The target is a DUF1572 domain-containing protein.

Target sequence: MIPIPWSSGTPEAYLVGLSISKLKDDYLPRYERCLSELSDKDVWWREHETNNAVGNIILHICGNMRQWVISGVCGAADIRNRPEEFSARKSRSTAELKDLLRSTITEVCAHLERADPADFKRVRSIQSYSVTGLEALYHAVEHCSYHLGQVVYVTKLRTGKDLRFYNL

Starting minibinder sequence: SMTREEAIEKAEAIAKKNEPGSFSDALILLGMWAAENNDDGDDSENYKFSMKLYFKLRLKYAQ

Predicted structure:
């Protein structure tokens, strides 16, 4: 467990610290553990053509985090190509997906560390929603959690392994 | 496969523990349920249901 500074200042600083801890120290290791069990074939496996493979899910969460945090909280240009996340097929190896996820989380967290406190109260438009930076950050963190569940499910299905994640 | 009712019960049992990580683990479990039911989009009914339930559980148990 990574301690969160009790006296780090504003509620925004506390939320940023908690968000960084969740992404870097909770979700990323669990994603990487899942990916370490999956072959290149497994990450693009889908039960039905209408499902998303793990590879699609990784591309999706990376695109989501960039849009909602780097653009939504921090105000950078939104260059997301959401349809490509779902249309991709066998476009990356498992190793490439792990590198993408790690680099995305690292970059997102660096932006959060440098964020102007005013950005968390500023309203921006994302995917036709009007949200504050705090709402955008919260969305990105919990979205990452939800999709981790999907990756955990597929990993257990394909490998038969007990991943030994508490509560799961 | 896990039914919606079973997913609710399991997610609530996890959230009720109110331990570090309980609420995120409850949401991860709901993601597992949605994947098992071939629901993998952010616009899906199961995604919307899961996020709504997650917020309800936080309000109920996060003291």
């Amino acid at each position: 467990m990574i301690p969160i500074p009790w006296s780090s200042g504003t509620p925004e600083a506390y939320l940023v610290g908690l968000s960084i801890s969740k992404l870097k120290d909770d979700y990323l290791p669990r994603y990487e553990r899942c990916l370490s069990e999956l072959s290149d074939k497994d990450v693009w496996w889908r039960e039905h053509e209408t499902n998303n493979a793990v590879g699609n899910i990784i591309l999706h969460i990376c695109g989501n985090m960039r849009q909602w945090v780097i653009s939504g909280v921090c105000g950078a240009a939104d260059i997301r190509n959401r349809p490509e996340e779902f249309s991709a097929r066998k476009s990356r190896s498992t190793a490439e997906l792990k590198d993408l996820l790690r680099s995305t989380i690292t970059e997102v967290c660096a932006h959060l560390e440098r964020a102007d406190p005013a950005d968390f109260k500023r309203v921006r438009s994302i995917q036709s929603y009007s949200v504050t930076g705090l709402e955008a950050l919260y969305h990105a963190v919990e979205h990452c959690s939800y999709h981790l569940g999907q990756v955990v499910y597929v990993t257990k299905l394909r490998t038969g392994k007990d991943l030994r994640f508490y509560n799961l | 496969s896990m039914t919606r009712e079973e997913a609710i019960e399991k997610a609530e049992a996890i959230a009720k523990k109110n331990e570090p990580g309980s609420f995120s683990d409850a949401l991860i479990l709901l993601g597992m349920w949605a994947a098992e039911n071939n629901d993998d989009g952010d616009d899906s009914e199961n995604y919307k249901f899961s996020m709504k339930l997650y917020f309800k559980l936080r309000l109920k148990y996060a003291q």

Structures and outcomes alike are computational: a prediction, not an assay, settles each comparison.

Introducing D to E at position 42 of the binder greatly decreases its predicted affinity relative to the starting sequence, the first reference. This loop aspartate hydrogen-bonds to target H60, H143 and H147 and forms a salt bridge with R82. Glutamate keeps the salt bridge but loses the bond to H147 and the packing against H143. Since the charge is unchanged, the histidine cluster probably selects for the shorter reach of aspartate.

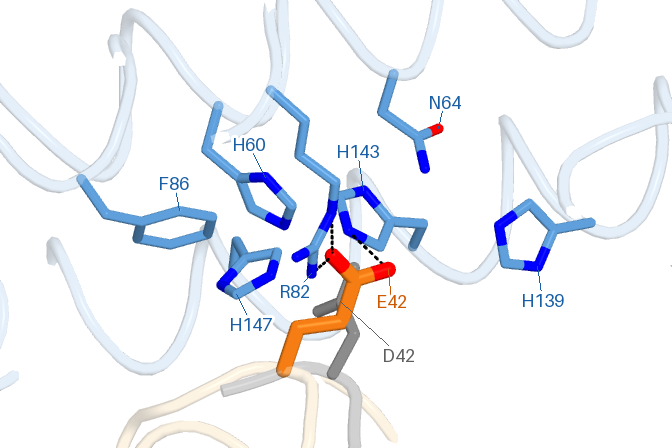
D to E at position 42 near target H60, R82, H143 and H147, with the old side chain gray, the new one orange and target residues blue. In every panel, a dashed line is a polar contact in that particular model; the text goes by what most predictions agree on, which may be fewer bonds.

The binder is altered by S to T at position 24, in helix 2, and its modelled grip loosens sharply. Threonine repeats serine's contacts with target K22, Y27 and S145, while binder I28 stops packing against target S145. The branched side chain may shift how the helix sits, but the contacts do little to explain so large a drop.

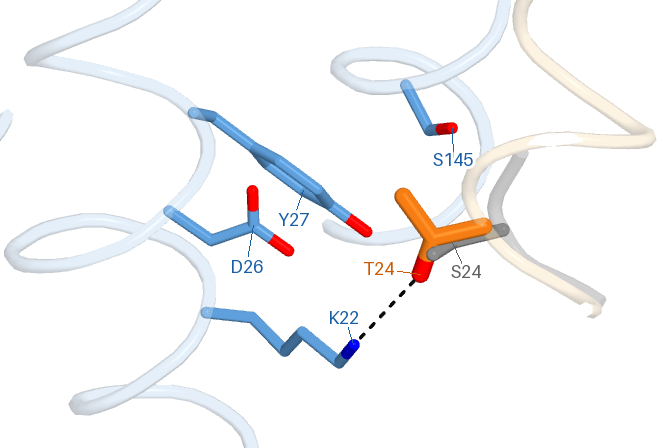
S to T at position 24, with target K22, Y27 and S145.

The predicted affinity conferred by S to I at position 50 trails far behind the reference's. Both side chains rest against target Y146 from helix 3. Elsewhere, binder I14, K17 and E19 lose their contacts with target Y166 and N167, and other contacts form. The extra bulk may reposition the binder, though the same losses also accompany glutamate at position 42.

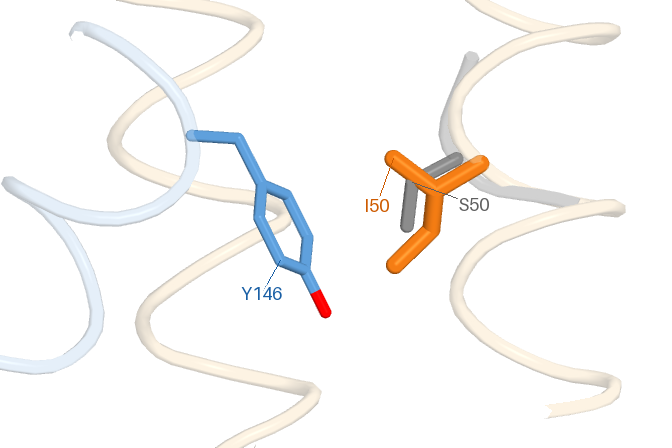
S to I at position 50, beside target Y146.

The design with Y to F at position 54 is expected to bind much more weakly than the reference. The ring, in helix 3, still lies against target E142, but without its hydroxyl it cannot hydrogen-bond to target Y138 or E142. Those bonds may matter in this setting, although the contacts of binder I14, K17 and E19 with the target's tail change too.

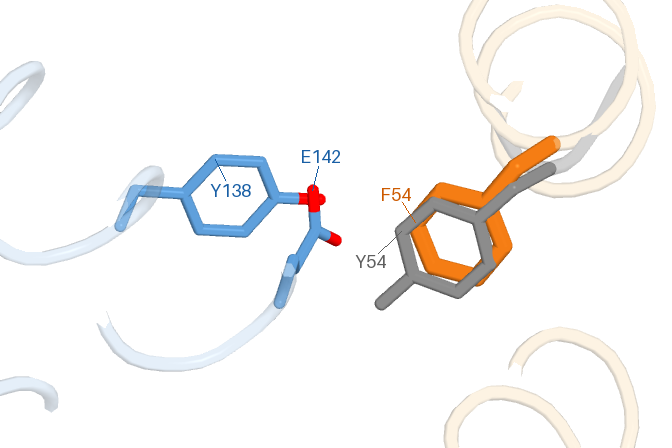
Y to F at position 54, with target Y138 and E142.

Swapping M to Q at position 32 has a strongly unfavorable computed effect on binding. From helix 2, methionine covers target G149, V152, Y153 and L168, whereas glutamine reaches only G149 and V152. A polar amide is probably a poor substitute for a flexible, greasy side chain on this largely nonpolar patch.

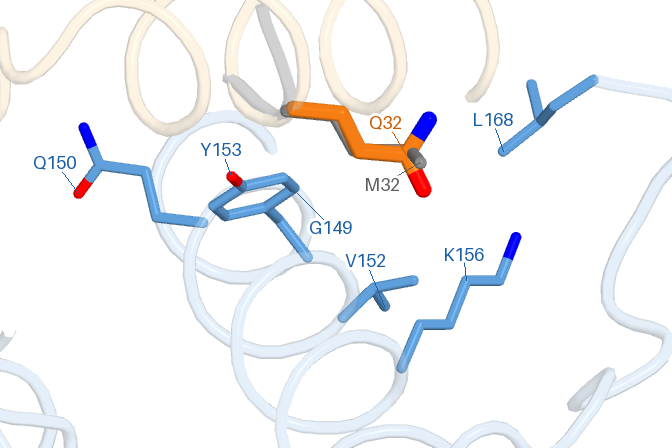
M to Q at position 32, with target G149, V152, Y153 and L168.

Predicted binding after D to L at position 40 is stronger. The loop aspartate sits against target N51 and N52 and hydrogen-bonds to N52. Leucine gives up the side-chain bonds, holds N52 through its own backbone, and packs against both N52 and Q150 of the target. Binder G41 also gains a backbone bond to target Q150. Nonpolar bulk seems to seat the loop better, and this design becomes the reference.

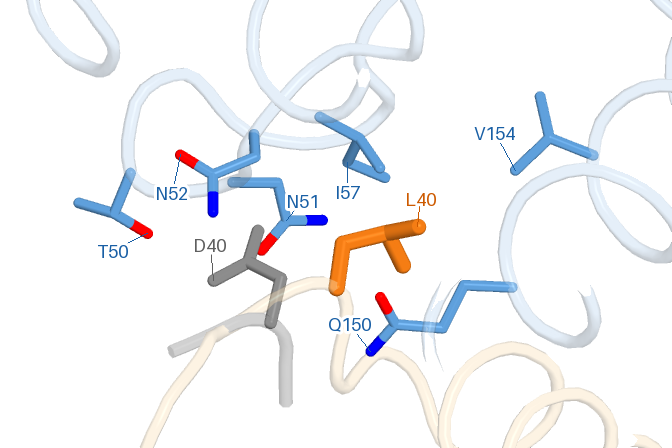
D to L at position 40, with target N51, N52, Q150 and V154.

Introducing L to Q at position 40 greatly decreases the predicted affinity. Glutamine retains the backbone bond to target N52 and adds packing on N51 and I57, but leaves Q150. Together with the aspartate result, this suggests that a nonpolar side chain lying against target Q150 serves better than a polar one lying toward N51. Leucine stays.

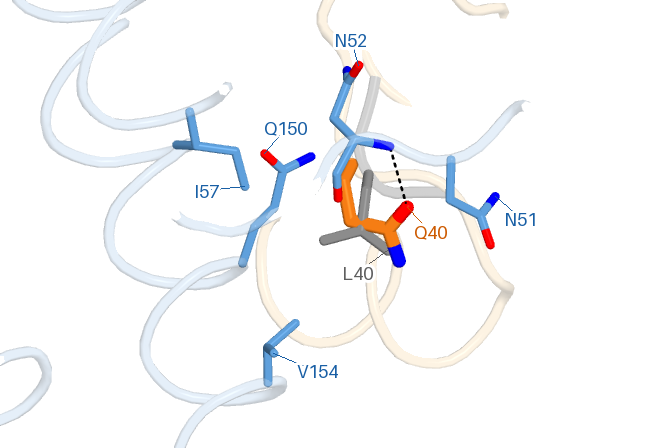
L to Q at position 40, with target N51, N52, I57 and Q150.

The same loop is altered by D to E at position 39, and the binder's modelled grip becomes far looser. Either residue bonds to target Q150 through its backbone. Binder D42 loses its packing against target H60, which could mean that the longer side chain disturbs the loop, but nothing at position 39 itself accounts for the result.

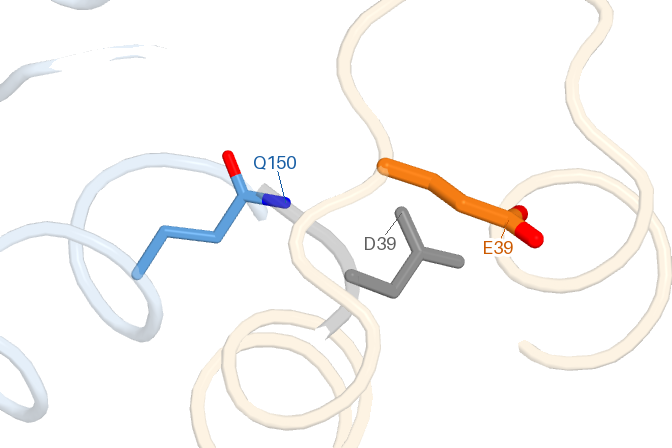
D to E at position 39, beside target Q150.

The computed affinity conferred by A to I at position 35 falls far short of the reference's. Alanine, late in helix 2, nestles against target Q150 and Y153, and isoleucine reaches V154 as well. Along the helix, however, binder S24, L27 and E36 lose packing against target Y27, S145 and Y153, respectively. The larger side chain probably props the helix away from the surface.

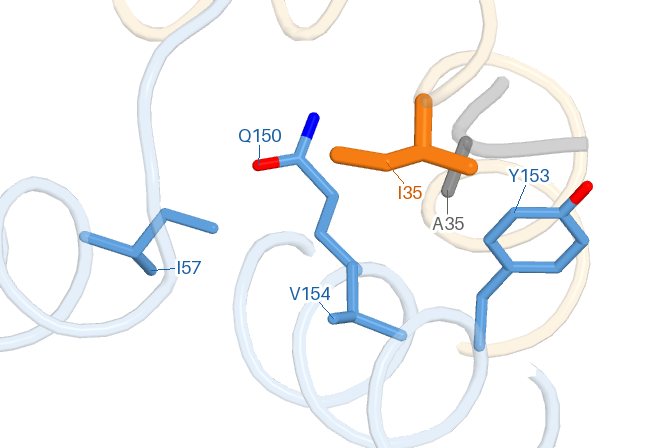
A to I at position 35, with target Q150, Y153 and V154.

The design with Y to F at position 54, now made alongside binder L40, is expected to bind about as well as the reference, which is retained. Here tyrosine hydrogen-bonds only to target Y138, and phenylalanine replaces that bond with packing while staying against E142. The earlier swap also removed a bond to target E142, which may explain why the same change fares differently.

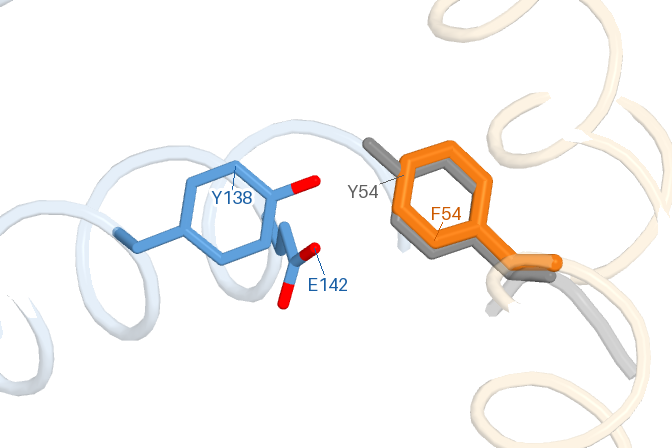
Y to F at position 54 in the L40 binder, with target Y138 and E142.

For L to Y at position 30, the predicted effect on binding is strongly unfavorable. Both leucine and tyrosine only graze target Y146 from helix 2, so the larger ring adds no real interface, and binder L40 loses its packing against target N52. Disturbed packing within the binder is possible, but the contacts leave the cause unclear.

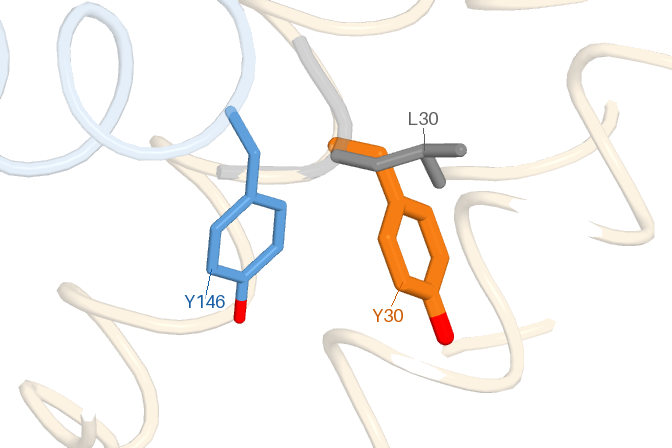
L to Y at position 30, near target Y146.

Modelled binding after G to S at position 31 is much weaker. Glycine, in helix 2, lightly brushes target Y146, G149 and Q150. Serine presses against Y146 and G149 and adds hydrogen bonds to the target backbone, yet binder S24 and A34 lose contacts on either side. The two helices seem to approach too closely here for even a small side chain.

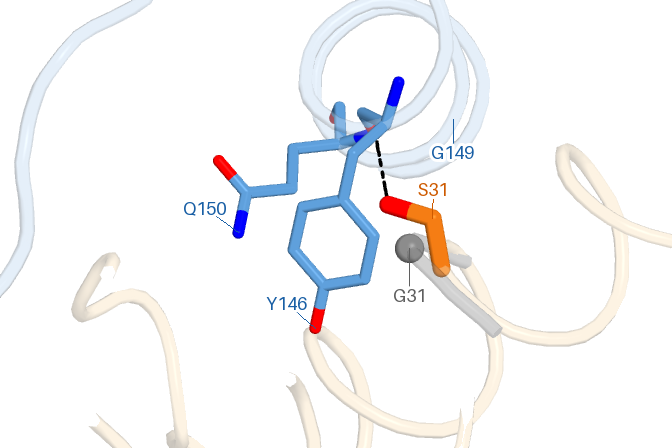
G to S at position 31, with target Y146, G149 and Q150.

Introducing A to H at position 34 greatly lowers the computed affinity. Histidine keeps this helix 2 position against target Y146 and adds hydrogen bonds to Y146 and Q150. Meanwhile, binder L40 and G41 lose their backbone bonds to target N52 and Q150. The ring may compete with the loop for target Q150, costing more than its new bonds return.

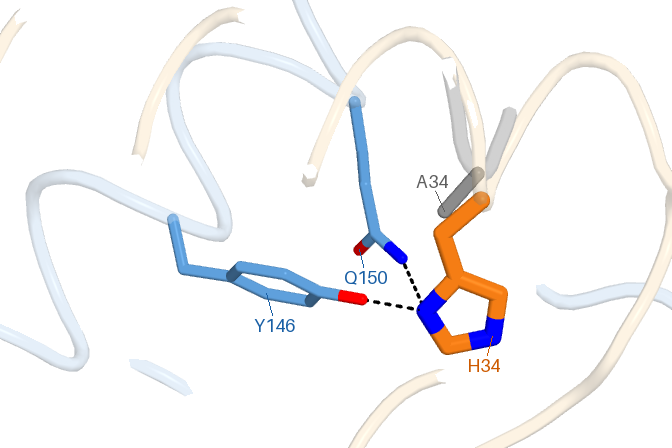
A to H at position 34, with target Y146 and Q150.

The binder is altered by S to F at position 24, and its predicted grip tightens. Serine's bond to target K22 and packing on Y27 go, while the backbone bond to S145 remains. The ring now lies among target L15, L18, Y138, V141 and E142, and covering this largely hydrophobic patch probably drives the gain. Next door, binder D25 trades its salt bridge with target R30 for one with K22 and bonds to Y27. This design, carrying F24 and L40, becomes the reference.

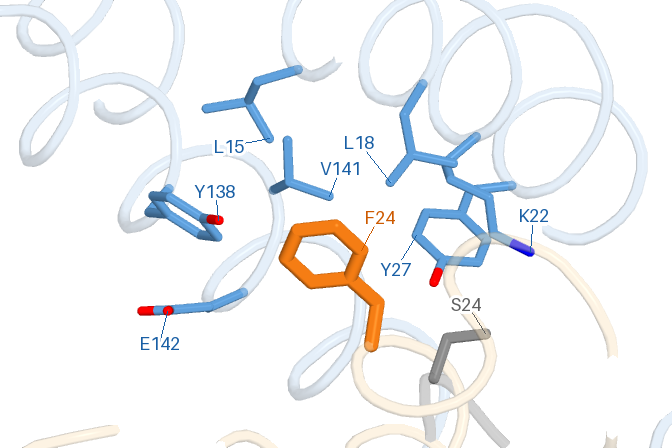
S to F at position 24, with target L15, L18, Y138, V141 and E142.

The expected affinity conferred by Y to L at position 47 trails that of the reference. Both residues touch target Y146 from helix 3, but with leucine, binder D42 loses its bond to target H60, and binder L27 and I28 lose contacts with target S145. The aromatic ring may help hold the neighboring loop and helix in place.

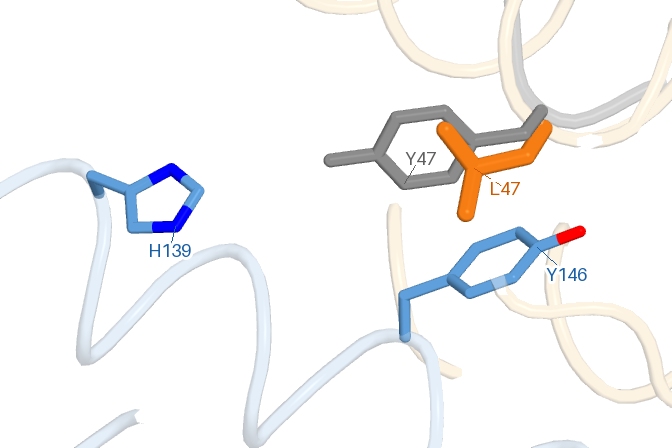
Y to L at position 47, with target H139 and Y146.

The design with I to L at position 14 is predicted to bind more weakly than the reference. Either isomer meets target L168 from helix 1. Farther off, binder F24 loses its backbone bond to target S145, and binder D25 its salt bridge with target K22, so the change in shape may act indirectly through helix 2.

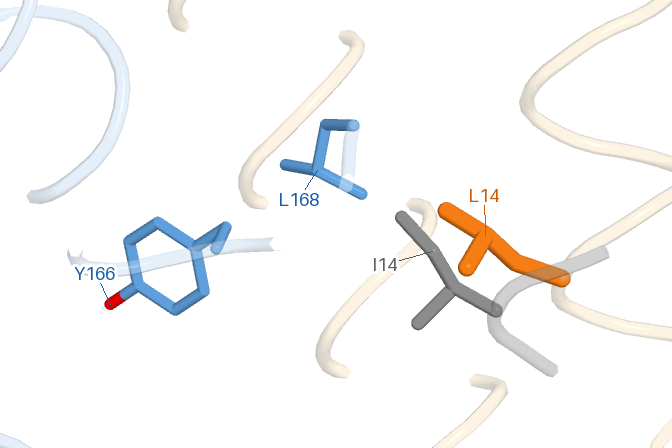
I to L at position 14, with target Y166 and L168.

Swapping N to D at position 38 is roughly neutral for computed binding, and the reference stands. The loop asparagine makes only glancing contact with target E47 and N51. Aspartate puts a negative charge near that glutamate at no evident cost, perhaps because water screens the repulsion at the edge of the interface.

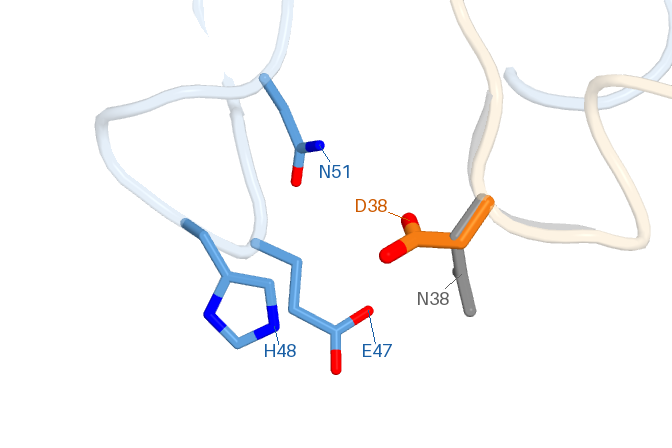
N to D at position 38, with target E47 and N51.

Predicted binding after A to V at position 35 is far weaker. Valine touches target Q150 and Y153 just as alanine does, but binder D25 loses its bond to target Y27, and binder L27 and I28 lose contacts with target S145. As with isoleucine, a branched side chain here appears to unseat the other end of helix 2.

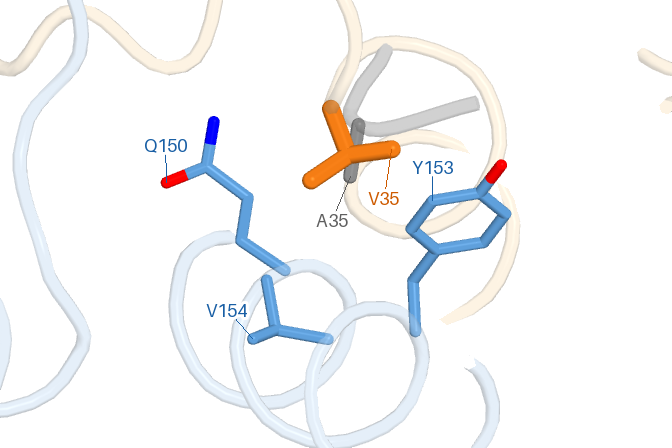
A to V at position 35, with target Q150, Y153 and V154.

The best design combines D to L at position 40 with S to F at position 24. It is predicted to bind far better than the starting binder, and its interface is modelled with confidence.

Final sequence: SMTREEAIEKAEAIAKKNEPGSFFDALILLGMWAAENNDLGDDSENYKFSMKLYFKLRLKYAQ

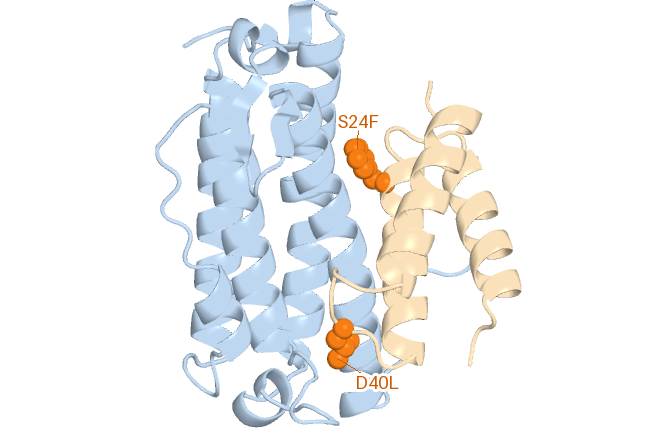
The final complex, with the target pale blue, the binder pale orange and the changed side chains, binder F24 and L40, as orange spheres.

The predictions favor a binder whose helix 2 lies close along the target helix running from Y138 to V154. On the binder, that means an aromatic ring at position 24 for the hydrophobic patch, nonpolar packing from L27, I28 and M32, glycine at 31, and alanine at 34 and 35. In the following loop, they favor leucine at 40, backbone bonds to target N52 and Q150, and aspartate at 42 facing the target's histidines and R82. Binder I14, L30, D39, Y47 and S50 each outperform the one alternative tried. Tyrosine is the safer choice at 54, especially where it bonds to target E142, while position 38 tolerates aspartate.

The predictions disfavor polar side chains at binder positions 32 and 40, longer acids at 39 and 42, and added bulk at 31, 34 and 35, where a local gain in contact tends to come with losses elsewhere along the interface.